# Minibinder variants against an iron ABC transporter substrate-binding protein

The target is an iron ABC transporter substrate-binding protein from Enterobacteriaceae, possibly a single domain of it. Its site combines hydrophobic helical surfaces with charged and polar side chains, several of them on loops.

Target sequence: MRLFFSLLILLSFFARATEPVQVFTDDLGRKVTVPAHPKRIVSLHDLDITIPLIELGVPPVASHGRTRPDGSHFIRSGALLTGVDFDNSSIAFIGTADIDIEAIVAAKPDLIITEPTP

Starting binder, 86 residues: MKYLEIKREDKGDKVVFTFKTDLGNIGIVEMPANEEQADTVVDAVDLINKASSPKDLKMAMRAFLKFLKKQGLDELLKVLKKLFSQ

Modelled complex:
């Protein structure tokens, strides 16, 4: 029974995270639930992930973004396509080239979405 | 496969967009140069071509058309509506 639970949790996480992400499961019988309705999404790509999320009405709590020469941050095409940017929303900026891991942790995500990249 | 090809040509105070559908229909529009608008046109088309579901495609198309209307890009809007209605 407990081995079967661990296997199911592993398979669910593995299939979800990877459409191919490898998964860890707590073998001590602690439940690992897959979010059915994620509440705190972190987006690792402003144009390809954040913009569609905003358009679907489920904006992330934090997002990758771009940095202007003056140091300000923006969501690529976000203002003109959606009316939403860092300066008029609660979406936290988490980095451009280098992702700020402390900012991600502070956002308390229940789902992190990234592109399948090389 | 791209459903909508886009070519951008910057010509000083103007930018020219050429659109081509997967059926070969072509639309060309010239507008005053505005880097943010032009970048957004290209990005919106990119999102349309990358849409992974019918719902994502529908939302990306709606956002693009709404952006065009809000920015007063009426000629571009007219060209794209014609291309999509064929």
């Amino acid at each position: 029974m407990r081995l079967f639970f661990s296997l199911l949790i592993l398979l669910s996480f593995f299939a979800r995270a990877t459409e191919p992400v490898q998964v860890f499961t707590d073998d001590l019988g602690r439940k690992v639930t897959v979010p059915a309705h994620p509440k705190r999404i972190v987006s690792l790509h402003d144009l390809d992930i954040t913009i569609p999320l905003i358009e679907l009405g489920v904006p992330p709590v934090a997002s990758h973004g771009r940095t202007r020469p003056d140091g300000s941050h923006f969501i690529r095409s976000g203002a003109l396509l959606t009316g939403v940017d860092f300066d008029n929303s609660s979406i936290a900026f988490i980095g451009t080239a280098d992702i700020d891991i402390e900012a991600i942790v502070a956002a308390k995500p229940d789902l992190i979405i990234t592109e399948p990249t090389p | 496969m791209k459903y909508l090809e886009i070519k951008r040509e910057d010509k000083g105070d103007k930018v020219v967009f050429t659109f081509k559908t997967d059926l070969g229909n072509i639309g060309i529009v010239e507008m005053p140069a505005n880097e943010e608008q032009a970048d957004t046109v290209v990005d919106a088309v990119d999102l349309i071509n990358k849409a992974s579901s019918p719902k994502d495609l529908k939302m990306a198309m709606r956002a693009f058309l709404k952006f065009l209307k809000k920015q007063g890009l009426d000629e571009l809007l007219k060209v794209l509506k014609k291309l999509f209605s064929q």

The target's helices contribute I51, P52, E55, L56, L80, L81 and T82, and its loops add L47, D48, R76, S77 and E115. The binder faces them with its helices 1 and 2. Each mutant is made from, and compared with, the incumbent, meaning the best design so far. All structures and changes in binding are computed, not measured.

## 1. L47M and F67V

Binder L47, on helix 1, rests against target L47, I51 and P52, while binder F67, on helix 2, covers target L80 and L81. The modelled interface deteriorates sharply, and the mutant has no reliable placement. A more flexible methionine and a smaller valine may loosen both hydrophobic patches.

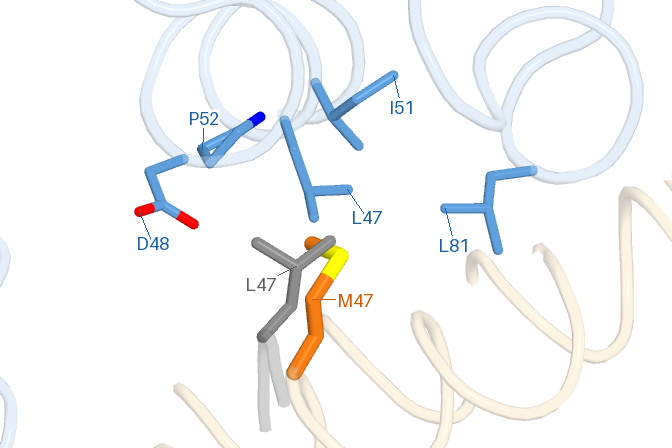
Binder L47M, with the old side chain gray, the new one orange, and target L47, I51 and P52 in blue. Here and below, any dashes link polar atoms that lie close in one sampled model; the text goes by what most predictions agree on, which may be fewer bonds.

## 2. L4F and L47F

Binder L4, on strand 1, has no lasting target contact, whereas binder L47 meets target L47, I51 and P52. The predicted effect is strongly negative, with no dependable pose. An aromatic ring may fit that patch poorly, though L4F could also disturb the binder's fold.

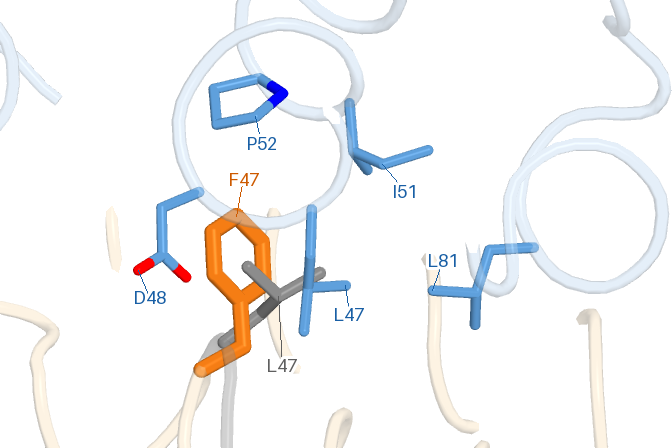
Binder L47F beside target L47, I51 and P52.

## 3. D43R and K55R

Binder D43, on helix 1, touches target L47, forms a salt bridge with target R76 and hydrogen-bonds to target S77. On helix 2, binder K55 leans on target L56. This mutant is expected to be a much weaker binder. Its contacts are uncertain, but repulsion between binder R43 and target R76 is a plausible cause.

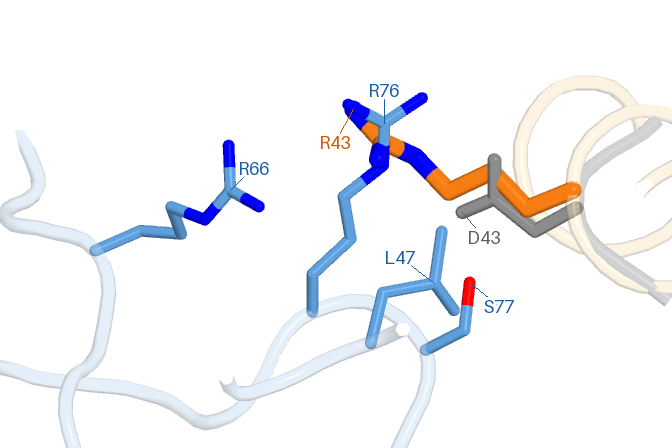
Binder D43R overlaid on the incumbent's pose, near target L47, R76 and S77.

## 4. L47R and F67L

The mutations replace binder L47, against target L47, I51 and P52, and binder F67, against target L80 and L81. The pair is computed to be unfavorable, and no clear binding mode emerges. Burying a charge among hydrophobic groups is probably costly, although neither mutation is isolated here.

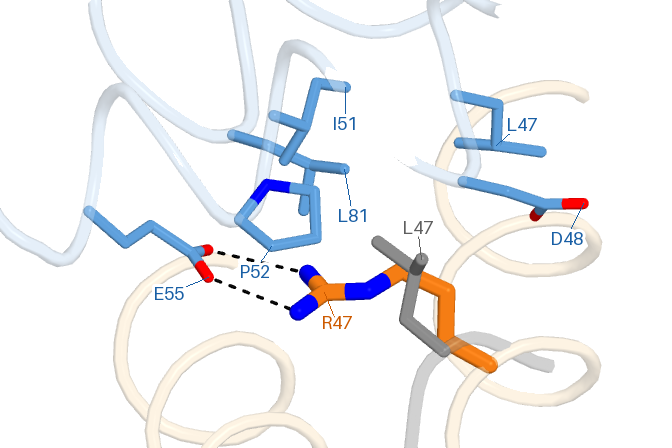
Binder L47R among target L47, D48, I51, P52 and E55.

## 5. E36Y and K50N

On helix 1, binder E36 lies against target L80, and binder K50 forms a salt bridge with target D48. Replacing both is predicted to weaken binding greatly. The pose is unresolved, but asparagine cannot keep the charge pair, and tyrosine may be awkward beside target L80.

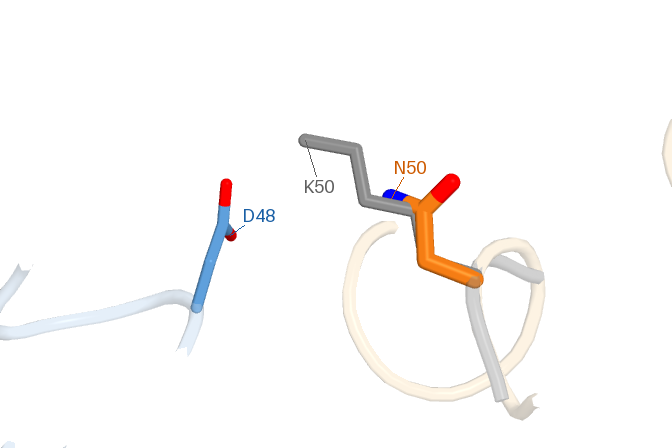
Binder K50N overlaid on the incumbent's pose, with target D48.

## 6. D46N and F67L

Binder D46, on helix 1, sits near the like charge of target D48, and binder F67 contacts target L80 and L81. The modelled interface deteriorates severely, leaving no trustworthy pose. Removing a repulsion would ordinarily help, so the old contacts do not readily explain a loss this large.

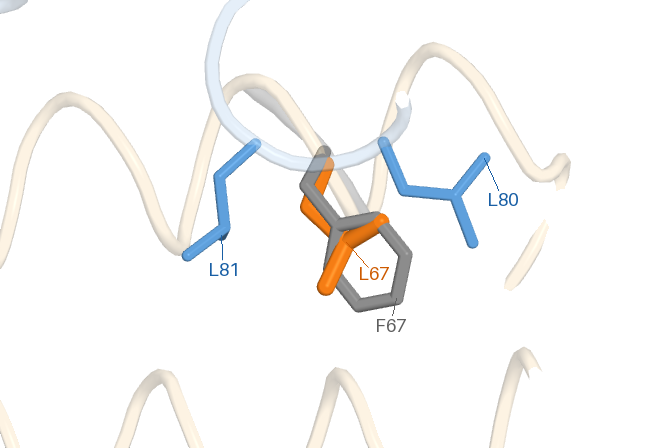
Binder F67L overlaid on the incumbent's pose, with target L80 and L81.

## 7. L47F and F67Y

Binder L47 gains a ring where it meets target L47, I51 and P52, and binder F67 gains a hydroxyl by target L80 and L81. The predicted effect is negative, and the docking is uncertain. Extra bulk at the first patch or polarity at the second could be responsible.

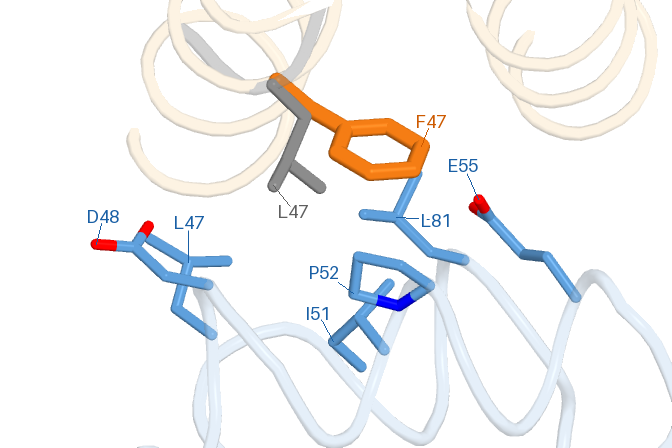
Binder L47F superposed on the incumbent's pose, near target L47, I51 and P52.

## 8. D43W and F67R

Binder D43 touches target L47 and makes polar bonds to target R76 and S77, while binder F67 lies on target L80 and L81. A far weaker binder is expected. No reliable complex results, perhaps because tryptophan forfeits the salt bridge while arginine brings charge to the target's leucines.

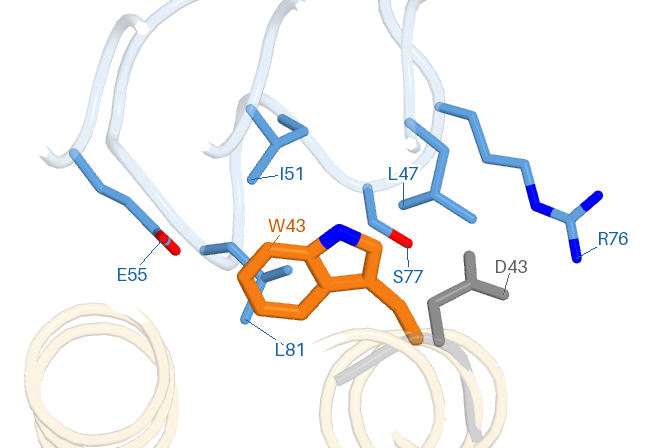
Binder D43W superposed on the incumbent's pose, near target L47, R76 and S77.

## 9. T40D and M59Y

Binder T40, on helix 1, touches target L80 and L81, and binder M59, on helix 2, lies along target E55 and L56. The combination is computed to be highly unfavorable, with no settled pose. Aspartate may pay to shed water beside the leucines, and tyrosine may fit less easily than flexible methionine.

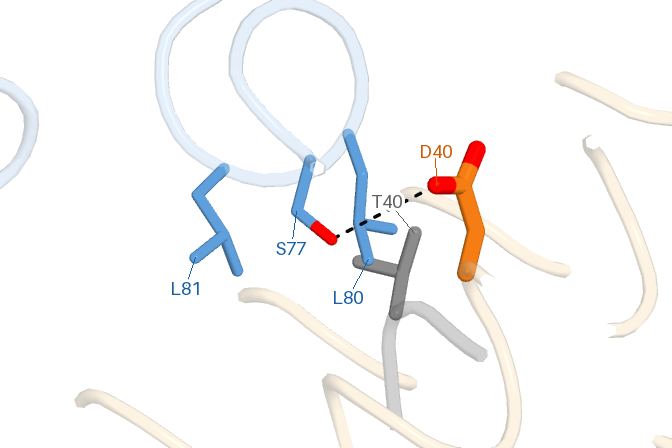
Binder T40D beside target S77, L80 and L81.

## 10. L47W and D56S

Binder L47 sits against target L47, I51 and P52, whereas binder D56, on helix 2, only grazes target L56. The mutations are predicted to weaken binding substantially, and new contacts cannot be assigned. Crowding by the large indole seems the likelier cause, though D56S may contribute.

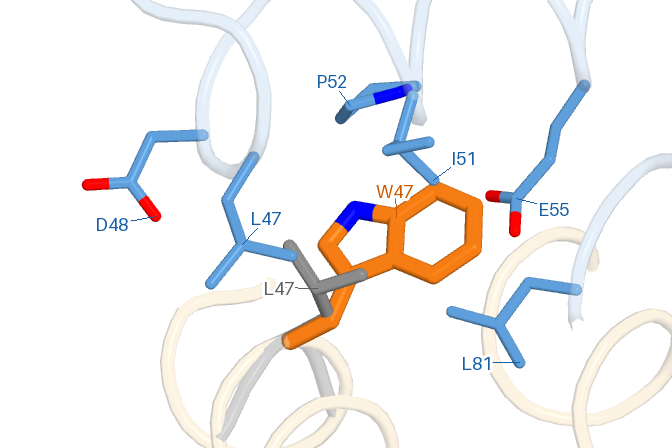
Binder L47W overlaid on the incumbent's pose, near target L47, I51 and P52.

## 11. L47G and A63R

Binder L47 gives up the side chain that meets target L47, I51 and P52. Binder A63, touching target E55 from helix 2, becomes long and basic. The predicted effect is strongly negative, with the placement in doubt. Glycine may leave a cavity and destabilize helix 1, outweighing any attraction between the arginine and target E55.

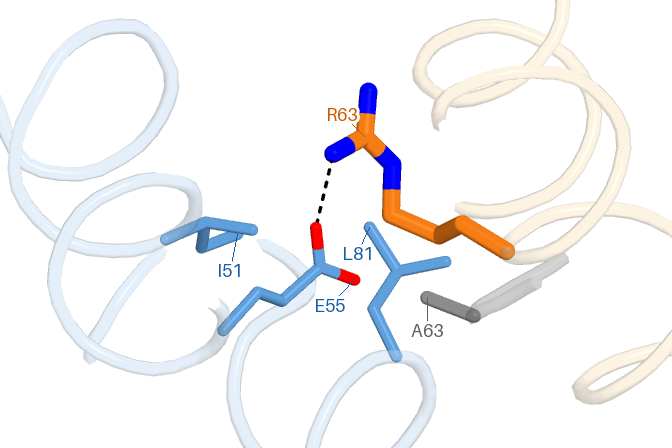
Binder A63R beside target I51, E55 and L81.

## 12. L47I

This mutation only moves the branch point of binder L47, which contacts target L47, I51 and P52. The modelled interface deteriorates sharply, and a dependable pose is lost. Since size and hydrophobicity hardly change, the position appears to depend on leucine's shape, or perhaps its greater preference for a helix.

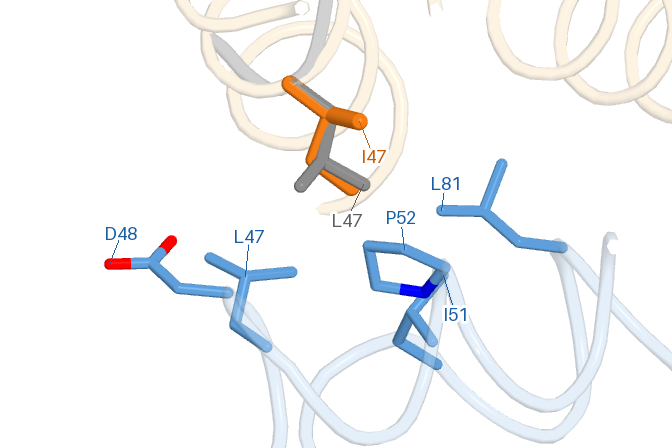
Binder L47I superposed on the incumbent's pose, with target L47, I51 and P52.

## 13. E36R and F67W

Binder E36 and F67 both touch target L80, and the phenylalanine also reaches target L81. The mutant is expected to bind much more weakly. With no credible pose, the charge reversal cannot be separated from possible crowding by the larger ring.

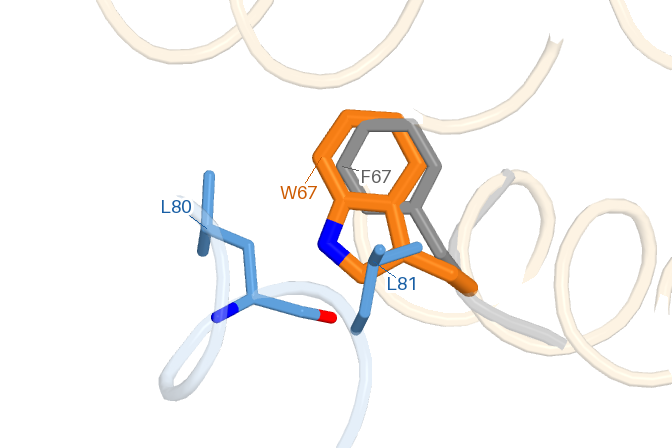
Binder F67W overlaid on the incumbent's pose, with target L80 and L81.

## 14. D46R

Binder D46 holds its carboxylate close to that of target D48. Reversing its charge is predicted to strengthen binding greatly, and this mutant becomes the incumbent. Binder R46 forms a salt bridge with target D48, while binder K50 loses its own bridge to that residue. Turning a repulsion into an attraction probably explains the gain, and the neutral asparagine of mutant 6 offers no such pairing.

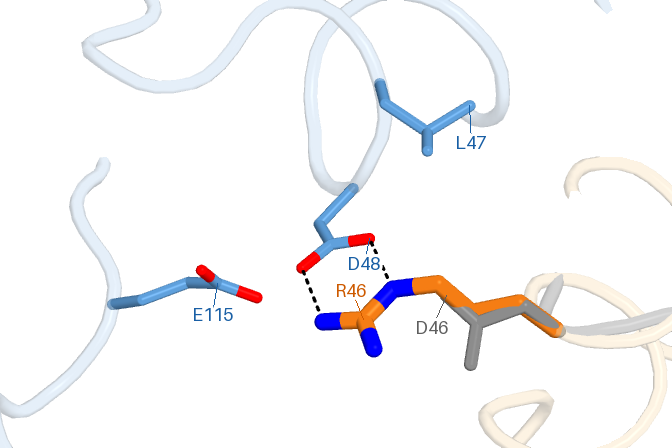
Binder D46R, with the old binder overlaid on the new pose, near target L47, D48 and E115.

## 15. Q37K and K66R

Neither binder Q37, on helix 1, nor binder K66, on helix 2, contacts the target consistently. The modelled interface improves, and both mutations are carried forward. Binder R66 forms a salt bridge with target E55 and a hydrogen bond to the backbone of target L81, while binder K37 just brushes target L80.

Elsewhere, binder T40 gains a hydrogen bond to target S77, and binder A44 and K55 lose touch with target L81 and L56, respectively. Arginine's reach and multiple hydrogen-bond donors may underlie the gain, but neither mutation is tested alone.

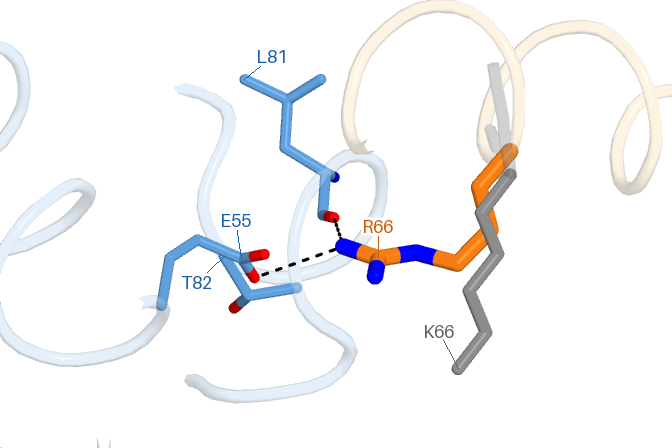
Binder K66R beside target E55, L81 and T82.

## 16. L47Y

In the new incumbent, binder L47 still meets target L47, I51 and P52. Tyrosine here is computed to be very unfavorable. It retains only the contact with target P52, suggesting that a rigid ring with a polar tip cannot settle where leucine does.

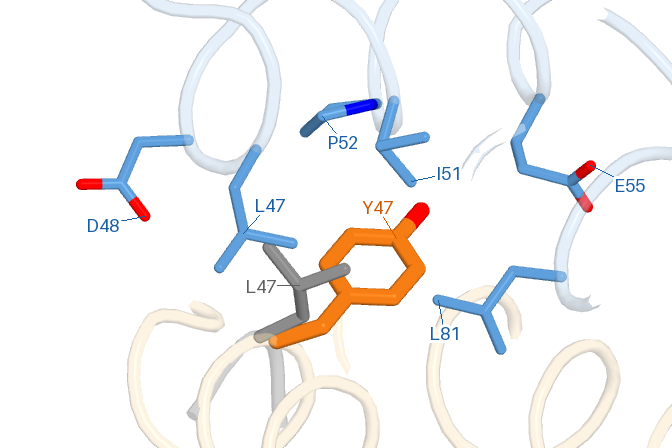
Binder L47Y among target L47, I51 and P52.

## 17. V29G and A63M

Binder V29, on strand 3, has no regular target contact, and binder A63 now only skims target E55 and L81. The predicted effect is positive, so the incumbent takes both mutations. Binder M63 packs against target I51, E55 and L81, and binder R62 gains a salt bridge with target E55. Methionine plausibly fills space that alanine leaves open. Binder G29 stays out of the interface, and its contribution is unknown.

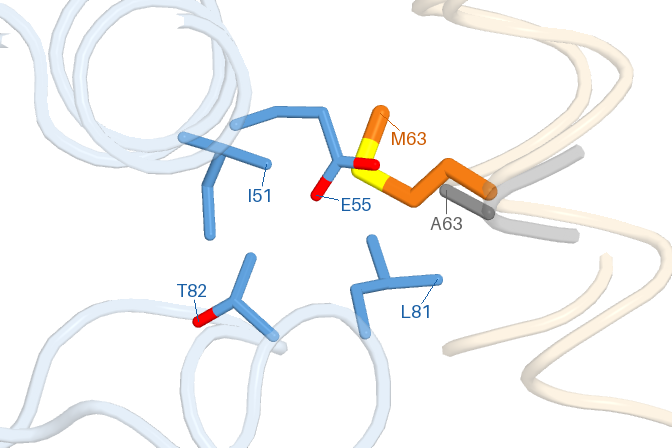
Binder A63M beside target I51, E55, L81 and T82.

## 18. F67L

Binder F67 lies across target L80 and L81. With leucine in its place, predicted binding is essentially unchanged, and the incumbent stays. Binder L67 reaches the same target leucines, although binder L47 loses contact with target P52. The ring thus seems dispensable here, which hints that the losses in mutants 4 and 6 involve the partner mutations or the earlier background.

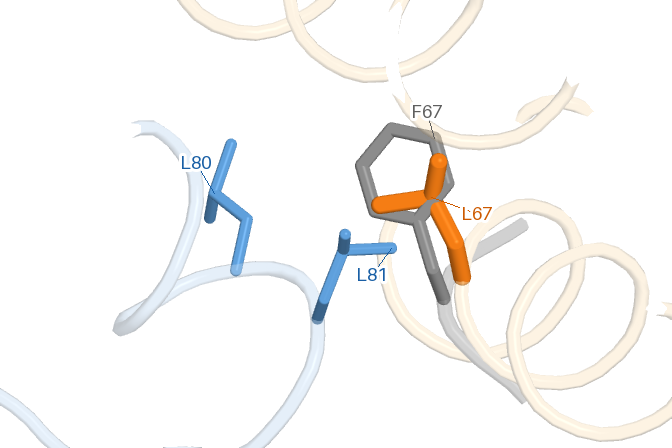
Binder F67L beside target L80 and L81.

## 19. E36I

Binder E36 rests on target L80, and the mutation makes it hydrophobic. The mutant is expected to be a much weaker binder and cannot be placed reliably. The contact alone does not explain this, though isoleucine's branching or the missing charge might unsettle helix 1.

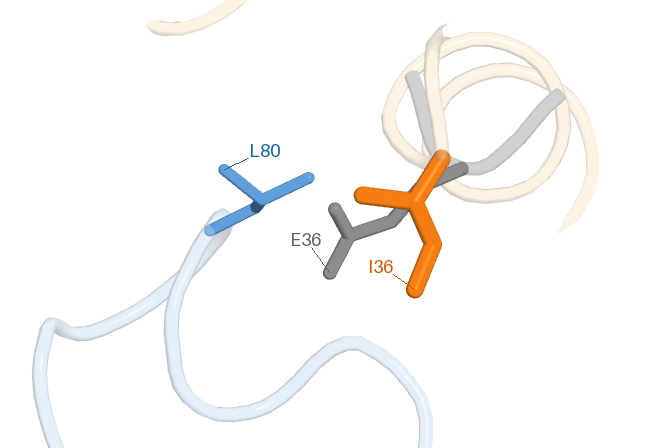
Binder E36I overlaid on the incumbent's pose, with target L80.

## The best design and what the predictions favor

Mutant 17 is the best overall. It carries V29G, Q37K, D46R, A63M and K66R, has a confidently modelled interface, and is predicted to bind far more strongly than the starting design.

Final sequence: MKYLEIKREDKGDKVVFTFKTDLGNIGIGEMPANEEKADTVVDAVRLINKASSPKDLKMAMRMFLRFLKKQGLDELLKVLKKLFSQ

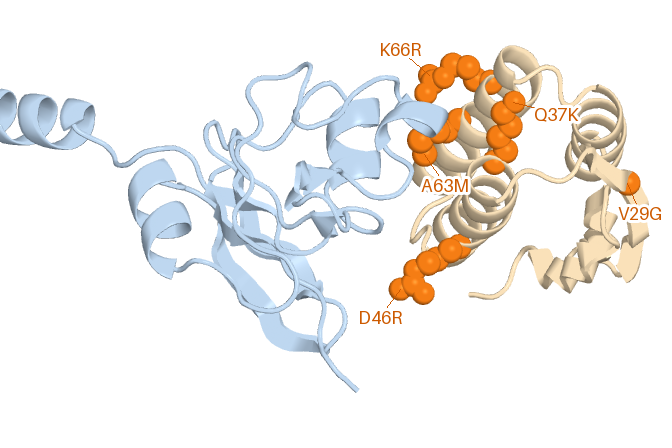
The whole final complex, with the target pale blue, the binder pale orange, and side chains that differ from the start as orange spheres.

The predictions favor basic side chains facing the target's acidic ones. The clearest case is binder R46 opposite target D48. In the final model, binder K50 also pairs with target D48 and E115, and binder R62 and R66 with target E55. The polarity reverses at target R76 and S77, where the acidic binder D43 appears worth keeping, although it is replaced only alongside other mutations.

At the hydrophobic patches, the predictions favor a close fit. Binder position 47 prefers leucine against target L47, I51 and P52, since even isoleucine is computed to be very costly. Methionines at binder positions 59 and 63 line the target helix around E55, with support only from paired mutations. Target L80 and L81 accept phenylalanine or leucine at binder position 67, alongside binder T40, which also hydrogen-bonds to target S77. Binder E36 and Q71 complete the cover of target L80.

The models argue against placing like charges face to face, reshaping binder L47, and exchanging binder E36 for isoleucine. More tentatively, they also disfavor new charges at binder positions 40 and 67, against the target's leucines.